Designing a nanobody against a Deinococcus DUF190 domain-containing protein

Target, the DUF190 domain-containing protein from Deinococcus: MTWLDAVLLKVYLGATDHIHGESASDWLLQRAKAAGLRGATVTQGSLGFGPDGVLRRAALFHFAQNLPVIVELVDEAAAIDSFLSGVTPELPASTLITTQHVQTLQRTP

Starting nanobody (numbered sequentially along the chain, as is the target): DVQLVESGGGLVQAGGSLGLSCAASGTISDNNVMGWYRQAPGKQREMVATSYNLLGTEYADSAKGRFTISRDNAKNTVYLQMNSLKPEDTAVYYCNYMELDPRLRRTEYWGQGTQVTVSS

The predicted pose of the binder on its target:
């Protein structure tokens, strides 16, 4: 068993944001899968705001809102760096993007 | 096809400073990673410092606080400023250029190496 250094990338999007006619989170996830990244997850927030400062919350009734979603990606630093370099031109300039160092456990039978 | 030319090595006394540079030429990707590795006699080559395209810089523990990597993207050149040098920093220093295509296939290029010798 070995702990490997990796990077956790978080990209904050709105649930109703679109890129090339697709949901922005779906677009990003499909790009990550096509690139062969080790893992990707979309998490939807119930309440929050992004760089535009507009507070968004889950609708309790019939009103939908552009809730914040987080696309989380994990891979080695070089893969994340290359992936991010390829997708940032398509993202709005104000998109919140964060990284943090993590370790992933590589297990052998 | 990328060619790397390192310069700046030499002999320096312990506690001194030395700057390395590496110019990349040829078919240069907009999205590349450049860095410095070193290999002391009888040891494995090890990362010293890496300058990512977007993720910033990474340093080996032995380099933190003493070494600084920087890039001039207009010149496709990476620099390593080495301060407070110690005899254990004696090694051949190699420039590394790495790029990944959209399917994350890795292509790497290495310089010829430049000797750094730190005398006590």
């Amino acid at each position: 068993m070995t702990w490997l250094d990796a990077v956790l990338l978080k990209v904050y999007l709105g649930a109703t944001d679109h890129i090339h006619g697709e949901s922005a989170s779906d677009w990003l996830l499909q790009r990550a899968k096509a690139a062969g990244l080790r893992g990707a997850t979309v998490t939807q927030g119930s309440l929050g705001f992004g760089p535009d400062g507009v507070l968004r919350r889950a609708a309790l009734f019939h009103f939908a809102q552009n809730l914040p979603v987080i696309v989380e990606l994990v891979d080695e630093a070089a893969a994340i760096d290359s992936f991010l370099s390829g997708v940032t031109p398509e993202l709005p300039a104000s998109t919140l993007i964060t990284t943090q160092h993590v370790q992933t456990l590589q297990r052998t039978p | 096809d990328v060619q790397l030319v390192e310069s700046g090595g030499g002999l320096v006394q312990a506690g001194g400073s030395l700057g390395l540079s590496c110019a990349a030429s040829g078919t240069i990707s907009d999205n590349n990673v450049m860095g410095w590795y070193r290999q002391a006699p009888g040891k494995q080559r090890e990362m010293v410092a890496t300058s990512y395209n977007l993720l910033g810089t990474e340093y080996a523990d032995s380099a933190k606080g003493r070494f600084t990597i920087s890039r001039d993207n207009a010149k496709n050149t990476v620099y390593l400023q080495m301060n407070s040098l110690k005899p254990e920093d004696t090694a051949v220093y190699y420039c590394n250029y790495m790029e990944l295509d959209p399917r994350l296939r890795r292509t790497e290029y290495w310089g010829q190496g430049t000797q750094v010798t730190v005398s006590s």

All structures here come from modelling, and every effect on binding is predicted from those modelled interfaces, not measured.

Candidate 1. The mutation L54→E, in the nanobody's CDR2, is predicted to weaken binding. In the parent sequence, L54 lies against L84 and S85 on a target helix, while its backbone forms a hydrogen bond to the target's D81. The mutant cannot be placed on the target with confidence, so its contacts are unknown. Glutamate probably suits this spot poorly because it replaces a hydrophobic contact with a negative charge close to the acidic D81. The parent sequence stays as it is.

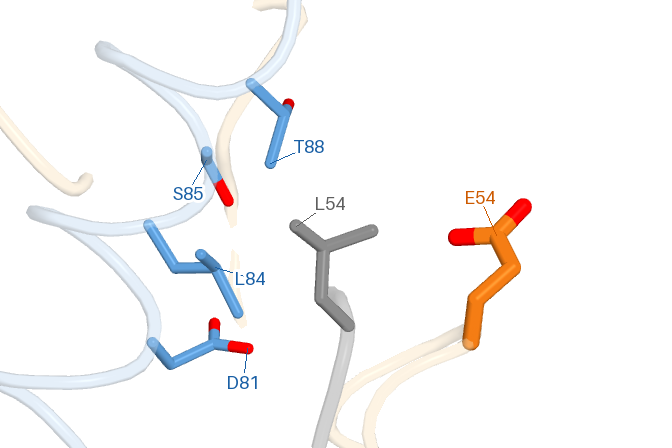
L54→E, with the variant laid onto the parent's pose near target D81, L84, S85 and T88; in the close-ups the old side chain is gray, the new one orange and the target's residues blue. These views use one predicted model apiece and draw its polar contacts as dashes; the description keeps to bonds found in a majority of the models.

Candidate 2. At the next CDR2 position, L55→P gives a poorer predicted binder. The original leucine packs against target A77, I80 and D81, and its backbone also hydrogen-bonds to D81. No reliable pose emerges for the mutant. Proline has no amide hydrogen to donate and restricts the shape of a loop, so it plausibly disturbs both the backbone bond and the packing. Leucine is retained.

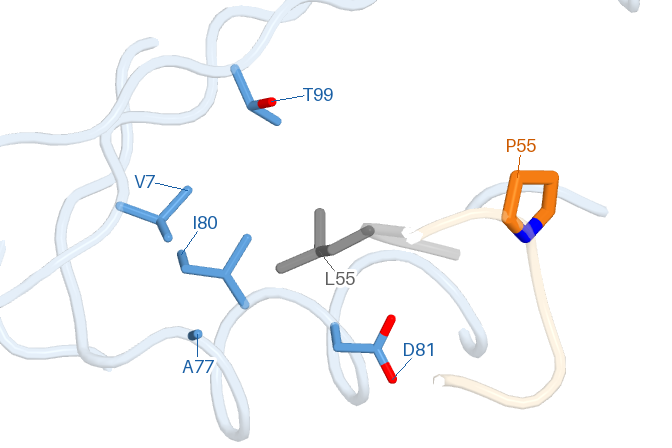
L55→P, with the variant laid onto the parent's pose beside target A77, I80 and D81.

Candidate 3. Combining L54→T in CDR2 with L100→T in CDR3 makes the design rank worse. The two leucines cover different parts of one target helix, L54 at L84 and S85, and L100 at A78 and S82. With both replaced, the model finds no convincing arrangement of the complex. Threonine is shorter and more polar, so lost hydrophobic packing is a reasonable explanation, but the effect cannot be assigned to either position. Neither mutation is kept.

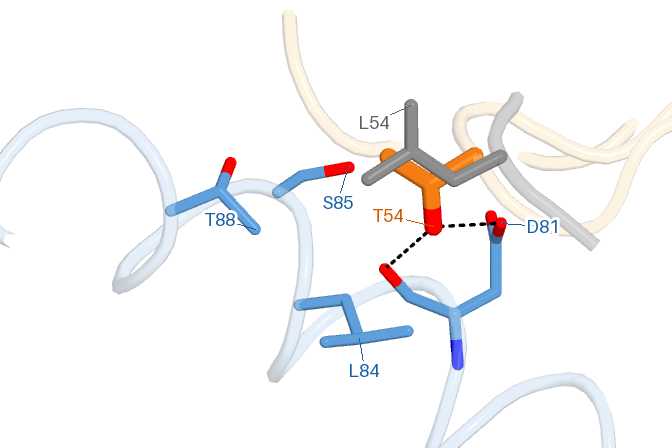
L54→T, shown with target D81, L84, S85 and T88.

Candidate 4. With L104→G in CDR3, the nanobody is predicted to bind more tightly. The leucine's packing against target A35, L37 and A79 gives way to a hydrogen bond between the backbones of G104 and target A34, and the whole pose shifts. The nanobody's N31 gains packing and a backbone hydrogen bond with target S82, and its V33 meets target A78. In exchange, its N53 loses a hydrogen bond to target S85 and its L100 leaves target A78. Glycine's small size and flexibility may let the loop approach more closely and the other loops settle differently. This candidate becomes the parent sequence.

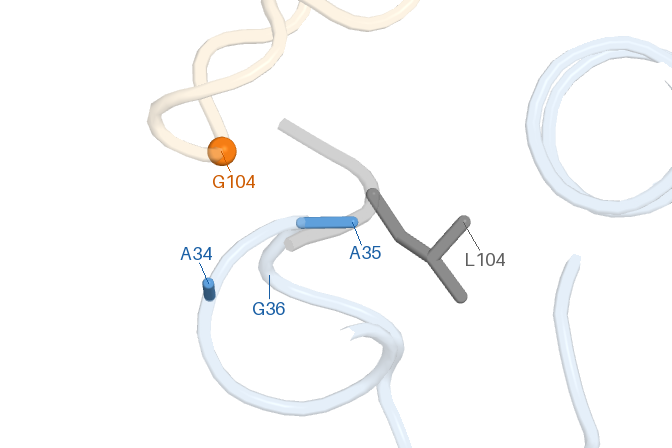
L104→G, with the old binder laid onto the new pose beside target A34, A35 and G36.

Candidate 5. The pair N31→H in CDR1 and L55→Y in CDR2 ranks far worse. In the parent sequence, N31 makes several hydrogen bonds with target S82 and packs against S82 and S85, while L55 rests on target A77 and D81. The double mutant has no dependable pose. Both mutations bring in larger, rigid rings that could crowd the helix, although this candidate alone cannot show which is responsible. Both are discarded.

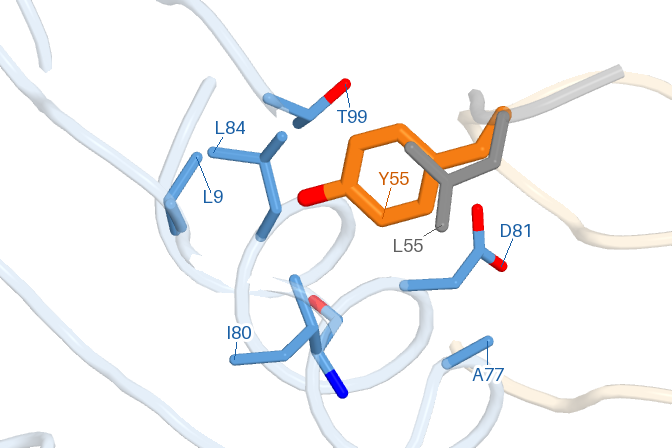
L55→Y, with the variant laid onto the parent's pose near target A77, I80, D81 and L84.

Candidate 6. L55→M leaves predicted binding about the same. Methionine reproduces the leucine's packing on target A77 and D81 and preserves the backbone hydrogen bond to D81. The site apparently accepts another nonpolar side chain of similar volume, without needing leucine's exact shape. As nothing is gained, the parent sequence keeps L55.

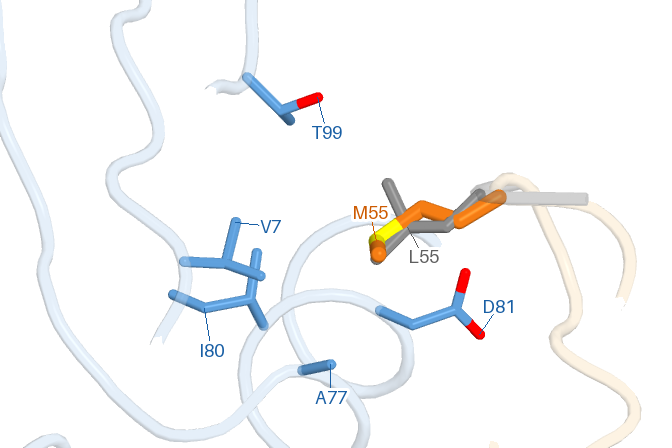
L55→M, shown with target V7, A77, I80, D81 and T99.

Candidate 7. N53→H, in CDR2, produces a much poorer predicted binder. The asparagine is closely engaged with target D81, forming one hydrogen bond involving its backbone and a second besides, and it also packs on target S85. With histidine, the position of the nanobody becomes uncertain. Histidine can form hydrogen bonds too, but its ring is bulkier and presents its polar atoms differently from a compact amide, which may prevent the same fit. N53 remains.

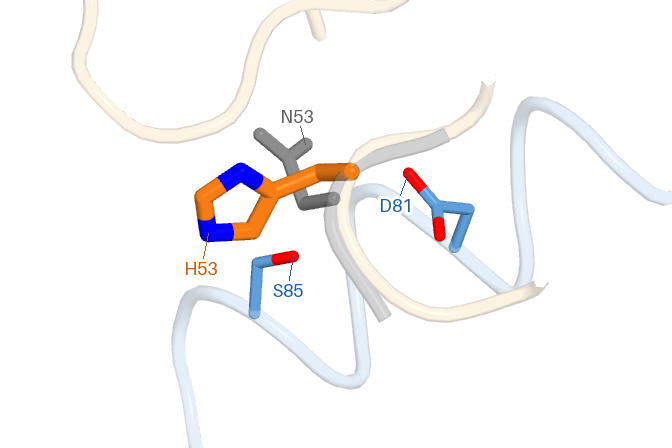
N53→H, shown with target D81 and S85.

Candidate 8. The L55→T mutant is predicted to bind far more weakly. Leucine packs on target A77 and D81 and bonds to D81 through its backbone, but the threonine version yields no trustworthy pose for comparison. Since methionine is tolerated, the likely difficulty is that threonine is too short and too polar to cover the same surface. The parent sequence is unchanged.

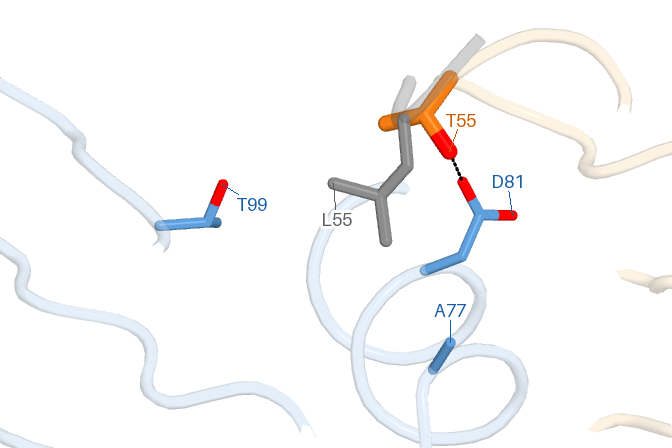
L55→T, shown with target A77, D81 and T99.

Candidate 9. Together, V33→I in CDR1 and R103→K in CDR3 give a better predicted binder. Valine packs on target A78, D81 and S82, and isoleucine keeps the first two contacts. Arginine only grazes target A34, and lysine is similarly peripheral, brushing A34, A35 and G36. Elsewhere in the nanobody, N53 regains its hydrogen bond to target S85 and L55 again reaches target I80, while N31 gives up its packing and backbone hydrogen bonds with target S82. These conservative changes may help by letting CDR2 sit better on the helix, but neither can be credited alone. Both enter the parent sequence.

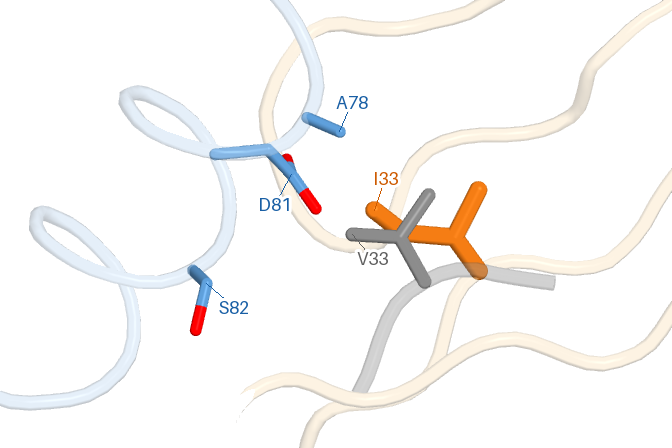
V33→I, shown with target A78, D81 and S82.

Candidate 10. L55→Y, now made alone, ranks far worse. The leucine it replaces contacts target A77, I80 and D81 and has its backbone hydrogen bond to D81, whereas the tyrosine mutant cannot be confidently positioned. A large aromatic ring with a polar tip seems ill suited to a spot that accepts leucine and methionine. Tyrosine could therefore account for the result of candidate 5, leaving the effect of N31→H unknown. The mutation is dropped.

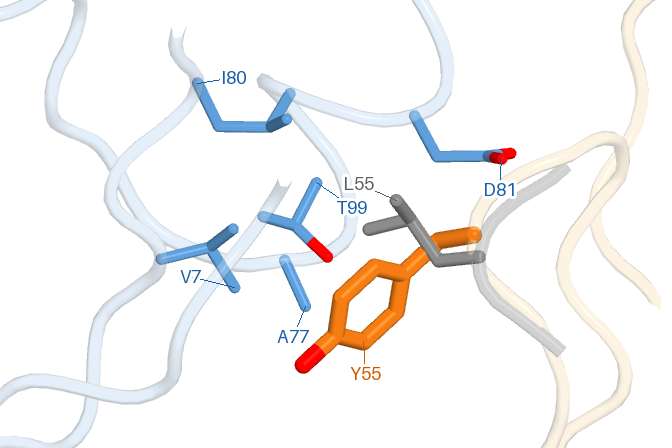
L55→Y, shown with target V7, A77, I80, D81 and T99.

Candidate 11. Tighter binding is predicted for L100→I in CDR3. In the parent sequence, leucine packs on target A79 and S82, with a backbone hydrogen bond to S82. Isoleucine packs on A78 and S82 and lacks that bond. Nearby, the nanobody's M98 loses contact with target A78, and its P102 gains a backbone-to-backbone hydrogen bond with target A35. The two isomers have the same size, so the benefit probably comes from shape: branching closer to the backbone may fit the helix better and reposition the loop. I100 is carried forward.

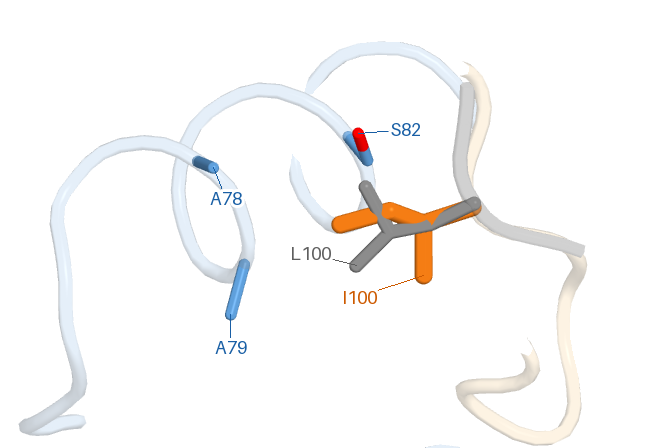
L100→I, shown with target A78, A79 and S82.

Candidate 12. L54→R is predicted to weaken binding greatly. Like leucine, arginine packs on target L84 and S85 and keeps the backbone hydrogen bond to D81, so the local contacts do not explain the drop. The one loss is in CDR3, where P102 no longer bonds to target A35. Taken with the glutamate result, this suggests that a charge of either sign is unfavorable beside the target's hydrophobic L84. The parent sequence retains L54.

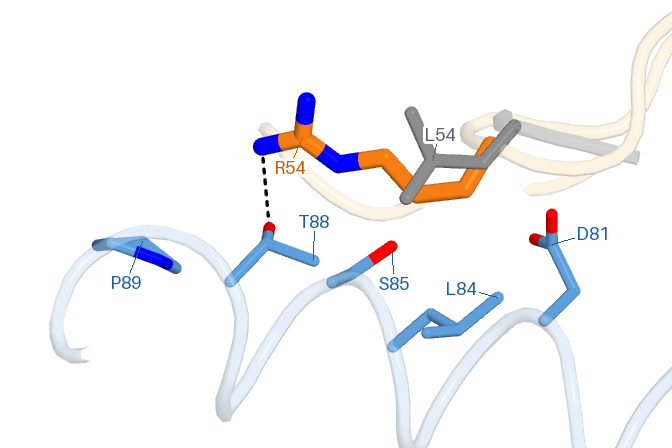
L54→R, shown with target D81, L84, S85, T88 and P89.

Candidate 13. A design carrying L54→M in CDR2 and P102→E in CDR3 ranks worse. Methionine keeps the leucine's contacts with target D81, L84 and S85 and extends to T88, while glutamate keeps the proline's backbone hydrogen bond with target A35. The contacts thus offer no explanation. Greater flexibility at either position, or the new charge, might carry a cost, but the two mutations cannot be separated. Neither is adopted.

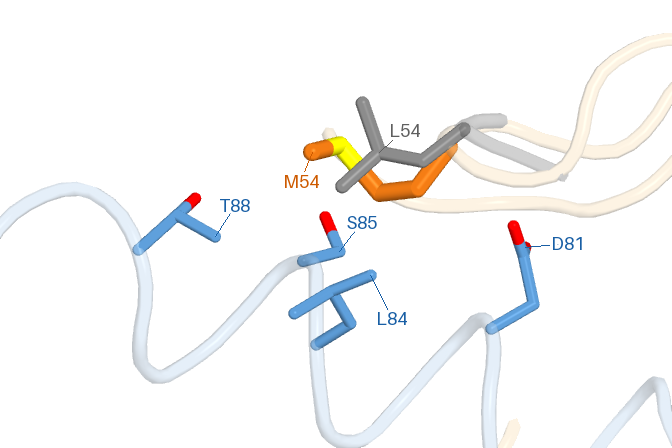
L54→M, shown with target D81, L84, S85 and T88.

Candidate 14. With P102→V, the design ranks about level with the parent sequence. The proline's backbone hydrogen bond to target A35 disappears, and valine makes only glancing contact with the target's R31, A34 and A35. That bond therefore seems dispensable, and it is unlikely by itself to explain either the gain in candidate 11 or the drop in candidate 12. P102 stays.

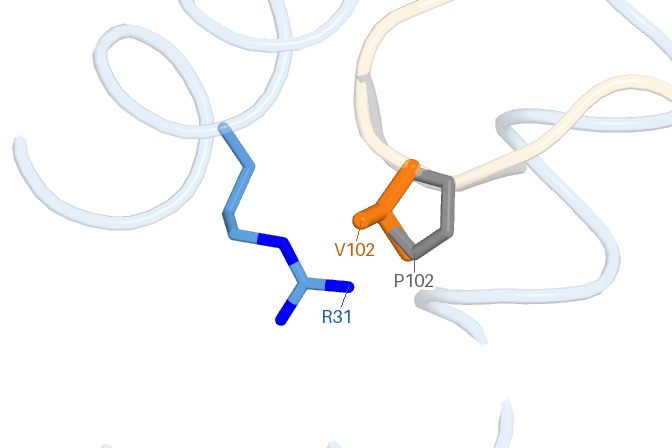
P102→V, shown with the target's R31.

Candidate 15. L55→I makes little difference to predicted binding. Isoleucine loses the leucine's contact with target I80 but still packs on A77 and D81 and keeps the backbone hydrogen bond to D81. Isoleucine and threonine both branch next to the backbone, so threonine's poor showing more likely reflects its size and polarity than its branching. The parent sequence again keeps leucine.

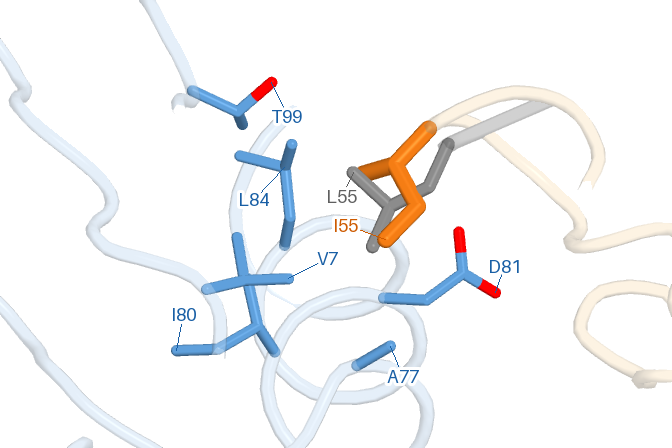
L55→I, shown with target V7, A77, I80, D81 and L84.

Candidate 16. Y52→F, in CDR2, is predicted to bind about as tightly as the parent sequence. Both rings pack on target A77, A78 and D81. The two residues differ only by tyrosine's hydroxyl group, so the ring appears to supply the useful contact. Y52 is left in place.

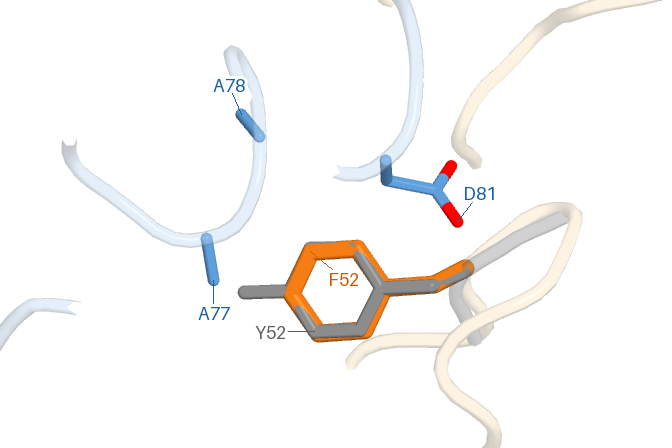
Y52→F, shown with target A77, A78 and D81.

The best design is candidate 11, which carries V33→I, L100→I, R103→K and L104→G. It ranks far better than the starting nanobody, though its modelled interface is only moderately confident.

Final sequence: DVQLVESGGGLVQAGGSLGLSCAASGTISDNNIMGWYRQAPGKQREMVATSYNLLGTEYADSAKGRFTISRDNAKNTVYLQMNSLKPEDTAVYYCNYMEIDPKGRRTEYWGQGTQVTVSS

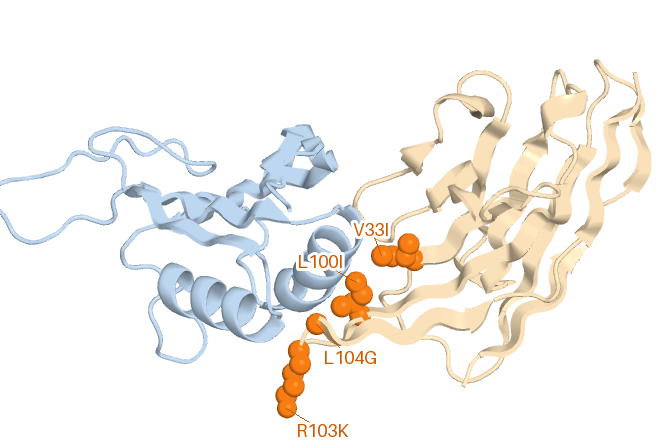
The final complex, with the target pale blue, the nanobody pale orange and the side chains that differ from the start as orange spheres.

The predictions favor a binder that covers the target helix from A77 to S85 and surrounds its D81 with hydrogen bonds. In the nanobody, the CDR2 backbone at positions 53, 54 and 55 supplies those bonds. Asparagine is preferred over histidine at 53, where it also bonds to target S85, and leucine is the best residue tried at 54, against target L84. Position 55, over target A77 and I80, calls for a medium-sized nonpolar side chain such as leucine, methionine or isoleucine. Either tyrosine or phenylalanine serves at 52.

Around this core, the predictions favor isoleucine at nanobody position 100, against target A78 and S82, and glycine at 104. I33, also on target A78, and the peripheral K103 are supported only as a pair. The nanobody's N31 packs on target S85 and its R106 forms a salt bridge with target E76, but neither is tested alone. The changes to avoid are a charge at 54, histidine at 53, and proline, threonine or tyrosine at 55, all of which are predicted to weaken binding.